Engineer: A tryptophan sits in a loop between a glycine and two prolines, at the heart of this site on a phage tail assembly protein from Rhodomicrobium.

The target sequence is: MAAPAKETIYKLLVPVTFEGSERTEIKLRRVKARDIRDLEREDAGSAQTFFLISRLSGWPPEGVEEMDAADIEGVATIIEGFIGKKRPRR

The starting minibinder is: MRRRHIRVMERYLASGDDEAELRRNTRALWAAYREMLAIEDDLSPEDRALYELIQGVADGIIRERDIRRARRAHRRENARRLAEIAAQ

This is the structural model for those sequences.
């Protein structure tokens, strides 16, 4: 099986504008152990998700906050894949 | 690139009460962070120290925004509860 890519590019369903430029995609580096350590200092839930998106992409929170909900879900799924979480909902 | 990024940090940290200046310097900070993130695996030890400092400041910006959102949500929830009480 091929090694995972170092970065994943996610094409946005809905473009986001910040810093005067329209963005049609978001590039995410893989999660490192230090990111998980620092994540545990954030409140659980969406705050952790938004923190990771900003940390992995370099997008400011004003940009992340403007992402379409479907795009947030798509990015969250990619991030979960980076961590290797397979948590069937119970 | 190092001197420019140090200057970006200096300007951000020295930002005063001028909202336009702070906004401009914050934008420059995020641009600097993205530039270093793109070459993270190739950073020298000195540049890595600067990268980690910029990343820490960026983390603080995120945390402050989360706090503001929580305060707004709390106010909105209390307004909703008041309206419910007033309707009784």
């Amino acid at each position: 099986m091929a090694a995972p890519a170092k970065e994943t590019i996610y094409k946005l369903l809905v473009p986001v504008t910040f810093e005067g430029s329209e963005r049609t995609e978001i590039k995410l580096r893989r999660v490192k152990a230090r990111d998980i350590r620092d994540l545990e200092r954030e409140d659980a839930g969406s705050a952790q998700t938004f923190f990771l998106i900003s940390r992995l992409s370099g997008w400011p929170p004003e940009g992340v906050e403007e992402m379409d909900a479907a795009d947030i879900e798509g990015v969250a799924t990619i991030i979960e894949g980076f961590i290797g979480k397979k948590r069937p909902r119970r | 690139m190092r001197r420019r990024h140090i200057r970006v940090m200096e300007r951000y940290l020295a930002s005063g009460d001028d909202e336009a200046e702070l906004r401009r310097n914050t934008r420059a900070l995020w641009a600097a962070y993205r530039e270093m993130l793109a070459i993270e695996d190739d950073l020298s030890p000195e540049d890595r120290a600067l990268y980690e400092l910029i990343q820490g400041v960026a983390d603080g910006i995120i945390r402050e925004r989360d706090i503001r959102r929580a305060r707004r949500a709390h106010r909105r929830e209390n307004a909703r509860r008041l309206a419910e009480i007033a309707a009784q």

Analyst: The binder meets that loop and its charged surroundings mainly through its second and third helices. Every structure and outcome here is computed, not measured.

Engineer: What does Trp30Phe do? Binder Trp30, in helix 2, lies against target Gly58, Trp59, Pro60 and Pro61.

Analyst: Predicted binding is essentially unchanged, so Trp30 stays. Phenylalanine loses Gly58 but still covers the rest, apparently enough of this nonpolar patch.

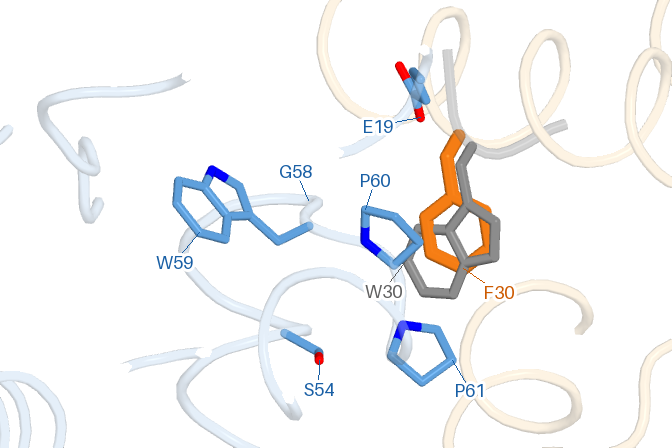
Trp30Phe beside target Gly58, Trp59, Pro60 and Pro61, with the old side chain gray, the new one orange and target residues blue. Only one of the repeated predictions is pictured each time, with dashes for its possible hydrogen bonds; a bond that most other predictions lack is treated as absent in the text.

Engineer: And Tyr33Arg/Glu40Ile? In helix 2, Tyr33 touches target Gly58 and hydrogen-bonds to the backbone of target Arg55, while Glu40 pairs with target Arg29, Lys32 and Arg34.

Analyst: The mutant ranks worse, with no reliable placement on the target. Adding a positive charge and removing a negative one probably suits this basic surface badly, though the replacements' effects cannot be separated.

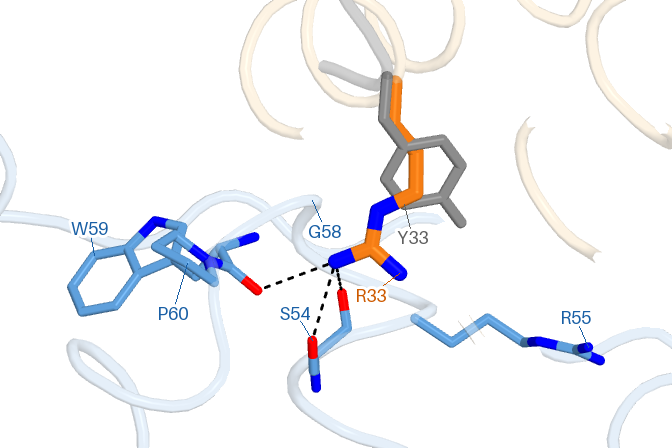
Tyr33Arg near target Ser54, Arg55 and Gly58.

Engineer: Binder Leu37, also in helix 2, rests on target Arg29 and Ser57. How does Leu37Ile fare?

Analyst: It is a better predicted binder and becomes the current lead. Isoleucine keeps only Arg29, and binder Tyr33 loses its hydrogen bond, so the contacts leave the gain unexplained.

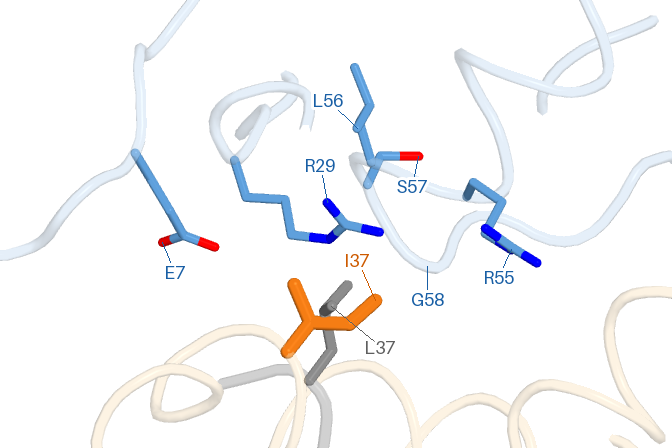
Leu37Ile near target Arg29 and Ser57.

Engineer: In helix 3, Ile62 now touches target Phe51 and Ser54. What about Ile62Met?

Analyst: Predicted binding is improved, and Met62 is carried forward. It keeps Ser54, exchanges Phe51 for Phe50 and reaches Pro61. A flexible, unbranched side chain may settle more easily between these rings.

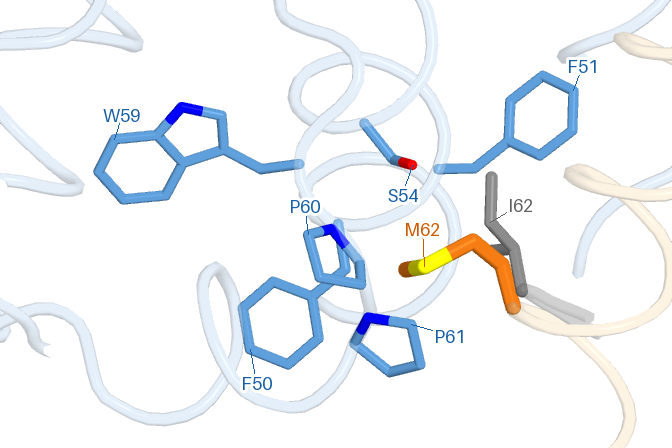
Ile62Met among target Phe50, Phe51, Ser54 and Pro61.

Engineer: What happens with Arg27Gln/Ala38Val in helix 2? Arg27 leans on target Glu19, and Ala38 has no lasting contact.

Analyst: It ranks about level with the current lead, and neither replacement is kept. Gln27 still touches Glu19 and Val38 engages nothing, suggesting that this contact needs no positive charge.

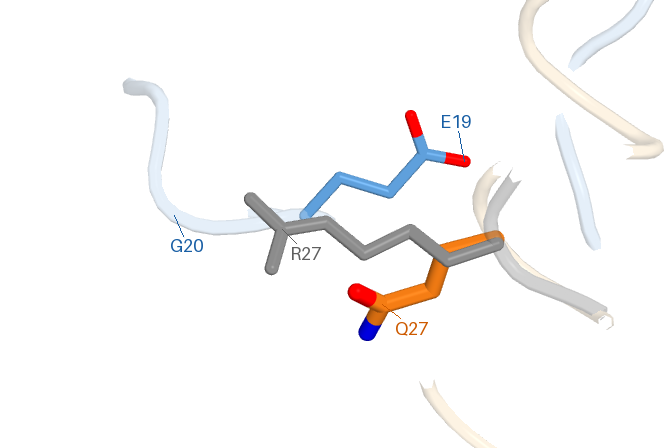
Arg27Gln near target Glu19 and Gly20.

Engineer: Consider Gln55Glu/Asn78Leu. Binder Gln55, in helix 3, lies against target Arg55; Asn78, in helix 5, makes no steady contact.

Analyst: This mutant ranks lower, even though Glu55 forms salt bridges with target Arg29, Arg34 and Arg55. Leu78 stays off the interface. Stripping water from a charge may cost more than the bridges return, or the exchange at 78 may disturb the binder; neither is tested alone.

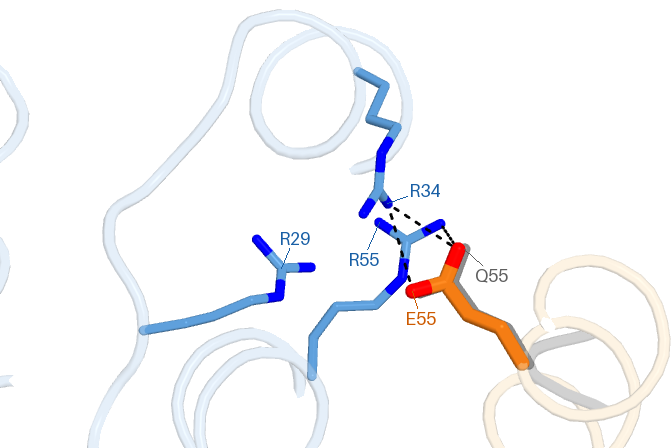
Gln55Glu with target Arg29, Arg34 and Arg55.

Engineer: Binder Met62 touches target Phe50, Ser54 and Pro61. What comes of Met62Tyr?

Analyst: Predicted binding is greatly reduced. Tyrosine adds target Phe51, Pro60 and Val64, but binder Ile61 loses target Pro61 and binder Arg65 no longer packs against target Glu65. The rigid ring probably crowds its neighbours out of position.

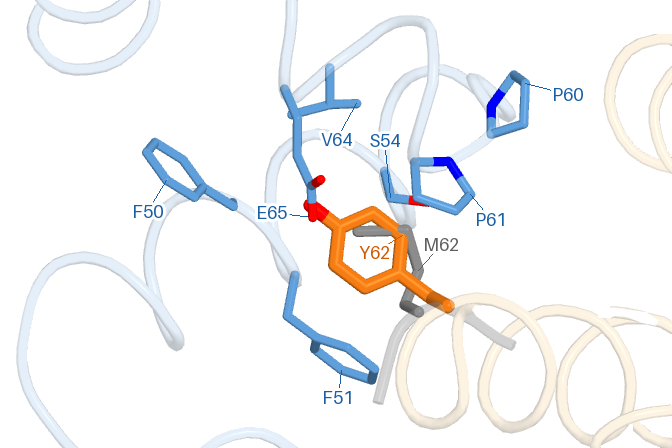
Met62Tyr among target Phe50, Phe51, Pro60, Pro61 and Val64.

Engineer: And Met62Leu, against those same target residues?

Analyst: Leucine is a poorer predicted binder, so methionine stays. Leu62 touches Ser54 and Pro61 but, like isoleucine, meets Phe51 instead of Phe50. Since tyrosine does reach Phe50, the advantage seems to lie in reaching it without bulk.

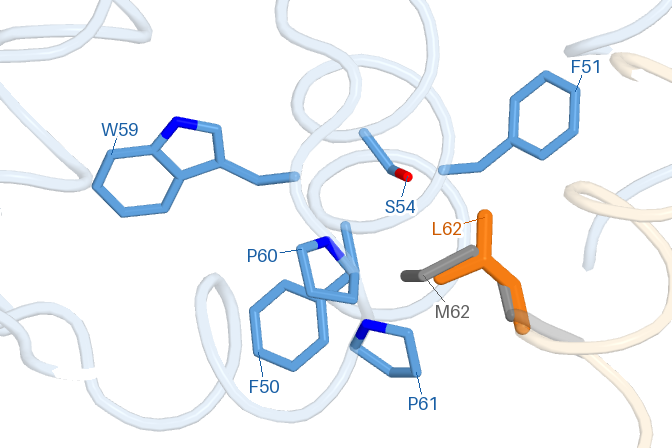
Met62Leu among target Phe50, Phe51, Ser54 and Pro61.

Engineer: In helix 2, Asp41 forms a salt bridge with target Lys32. How does Asp41Met compare?

Analyst: It is predicted to be harmful. Methionine only grazes target Ala3, Pro4 and Ala5. Binder Tyr33 and Tyr51 gain hydrogen bonds, but these apparently cannot offset losing the charge pair, along with Met62's contact with target Phe50.

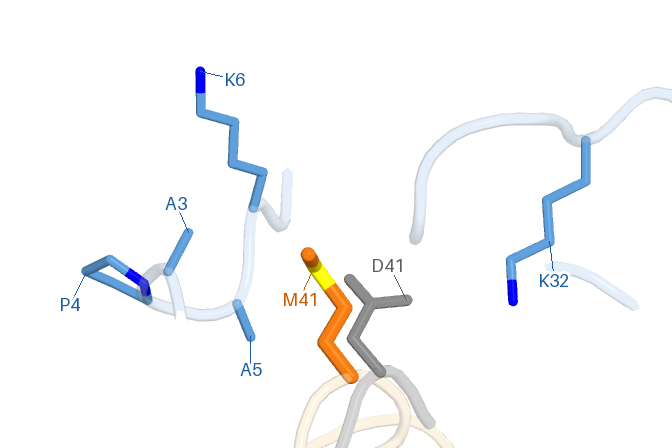
Asp41Met near target Ala3, Pro4, Ala5 and Lys32.

Engineer: What about Ala38Lys, where the binder's alanine has no stable partner?

Analyst: Predicted binding is effectively unchanged, and alanine remains. Lysine finds no steady partner either, which probably leaves its charge in solvent.

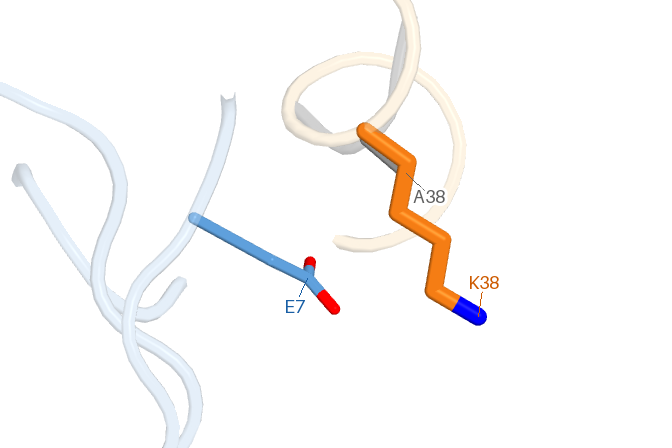
Ala38Lys near target Glu7.

Engineer: In the current lead, Tyr33 rests on target Gly58. What does Tyr33Asp do?

Analyst: It ranks far worse, and no dependable bound arrangement emerges. Glycine has no side chain, leaving backbone exposed for a flat ring to cover. A short, charged aspartate presumably cannot do that job.

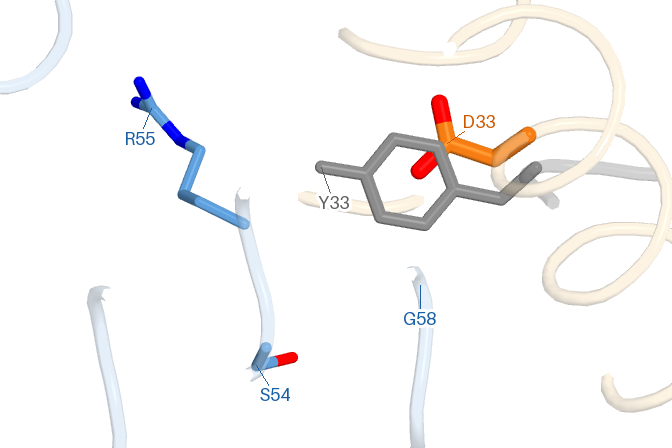
Tyr33Asp laid onto the earlier design's pose, near target Ser54, Arg55 and Gly58.

Engineer: How about Trp30Tyr/Ile37Gln? Binder Trp30 spans target Gly58 through Pro61, and Ile37 sits against target Arg29.

Analyst: That is a much poorer predicted binder. Tyr30 misses Pro61. Gln37 keeps Arg29 and hydrogen-bonds to the backbone of target Arg55, while binder Glu40 stops packing against Arg29. Extra polarity at these packing positions may be costly, but either replacement could be responsible.

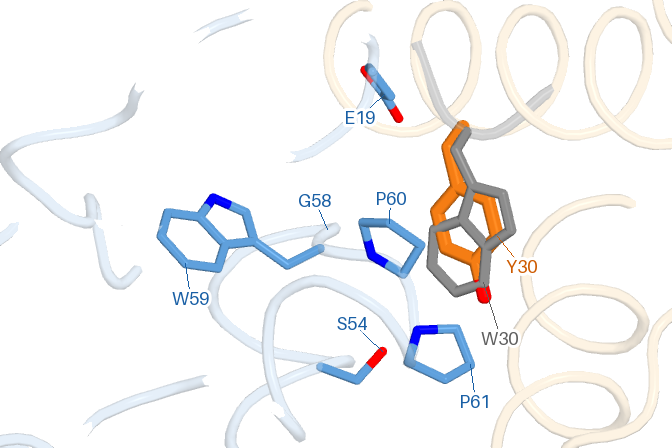
Trp30Tyr beside target Gly58, Trp59, Pro60 and Pro61.

Engineer: Take Val8Ile/Arg27Asn. Val8, in helix 1, has no regular target contact, and Arg27 touches target Glu19.

Analyst: The mutant ranks higher and becomes the current lead, with both replacements. Asn27 keeps Glu19, Ile8 stays off the interface, and binder Arg23 gains a salt bridge with target Glu62. That bridge may help, as might better packing within the binder, but neither replacement can be credited alone.

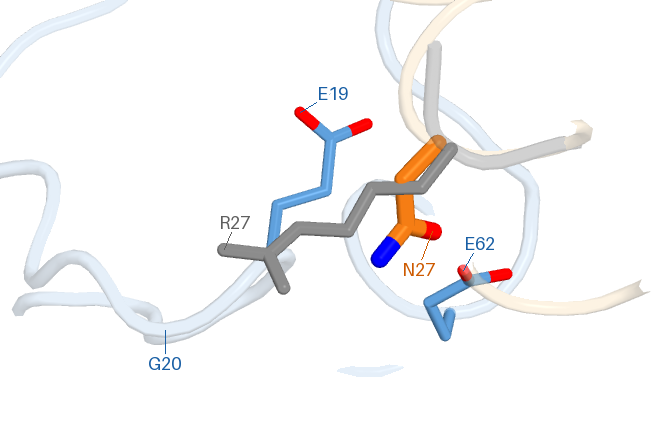
Arg27Asn near target Glu19, Gly20 and Glu62.

Engineer: What of Arg23Lys/Tyr51Glu? Binder Arg23, in helix 2, pairs with target Glu62, and Tyr51, in helix 3, brushes target Arg29 and Arg34.

Analyst: Predicted binding is reduced. Lys23 holds no partner, Glu51 only skims target Arg34, and binder Glu40 loses its salt bridge with target Arg29. The lost bridges are a plausible cause, though each replacement's share is unknown.

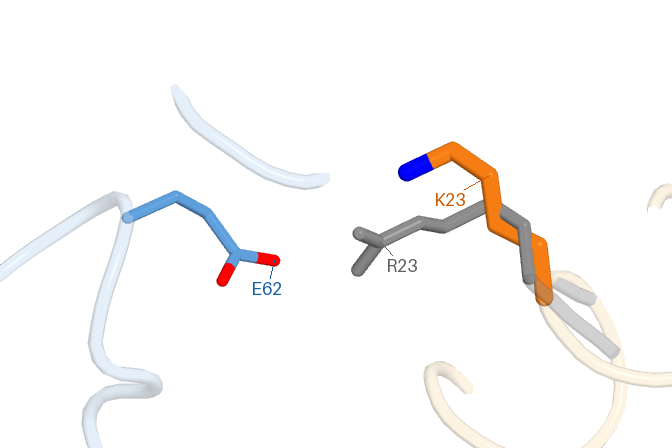
Arg23Lys near target Glu62.

Engineer: Binder Arg65, in the loop after helix 3, lies against target Glu65 and forms a salt bridge with it. And Arg65Leu?

Analyst: It ranks much lower. Leucine touches target Pro61 and Glu65 but cannot pair with the acid, and binder Asp66 moves close to the similarly charged target Glu42. Nonpolar contact seems a poor substitute for the charge here.

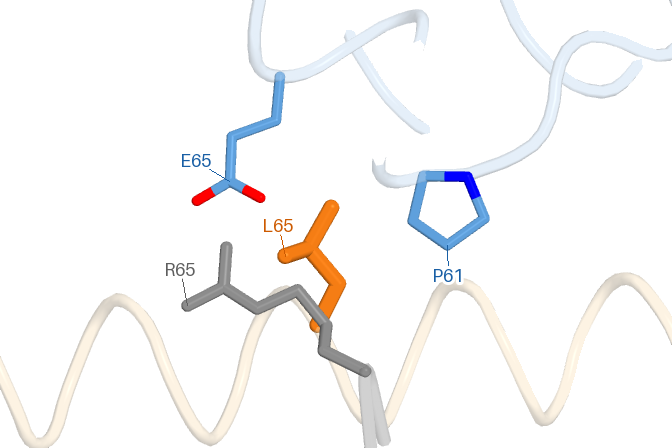
Arg65Leu beside target Pro61 and Glu65.

Engineer: Binder Ala38 now just grazes target Glu7. What does Ala38Asn do?

Analyst: It is predicted to be harmless, with no clear gain, so it is not kept. Asn38 hydrogen-bonds to target Lys27, but such a bond at the interface's edge probably just replaces one with water.

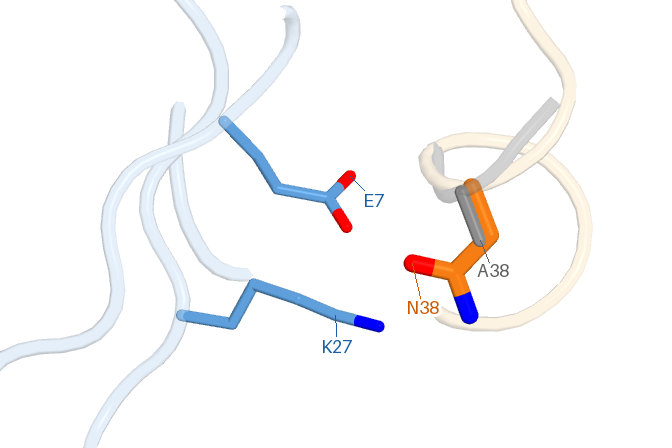
Ala38Asn near target Glu7 and Lys27.

Engineer: Which design comes out best overall?

Analyst: The one carrying Val8Ile/Arg27Asn/Leu37Ile/Ile62Met. It ranks far better than the start, and its interface is predicted with confidence.

Its sequence is: MRRRHIRIMERYLASGDDEAELRRNTNALWAAYREMIAIEDDLSPEDRALYELIQGVADGIMRERDIRRARRAHRRENARRLAEIAAQ

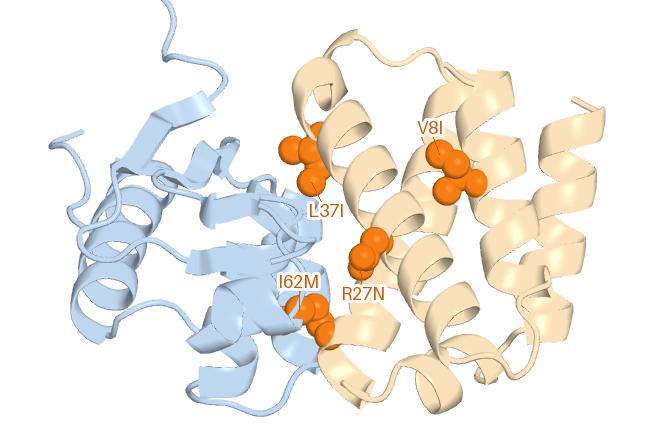
The final complex, with the target pale blue, the binder pale orange and side chains that differ from the start as orange spheres.

Engineer: So what does this target want from a binder?

Analyst: The predictions favor nonpolar cover over target Gly58 through Pro61. That means tryptophan or phenylalanine at binder position 30, tyrosine at 33, and flexible methionine at 62, reaching target Phe50. Beside them, isoleucine is preferred to leucine at 37, against target Arg29.

Around this core, they favor matched charges: binder Asp41 for target Lys32, and binder Arg65 for target Glu65. Binder Glu40, facing target Arg29, Lys32 and Arg34, and binder Arg23, facing target Glu62, also look worth keeping, although each is changed only alongside another residue. Binder position 38 appears tolerant, and 27 needs no charge.

The predictions argue against charge at binder position 33, tyrosine or branched side chains at 62, and nonpolar replacements for the salt bridges at 41 and 65. Extra contacts alone are a poor guide, since several mutants gain them and still rank lower.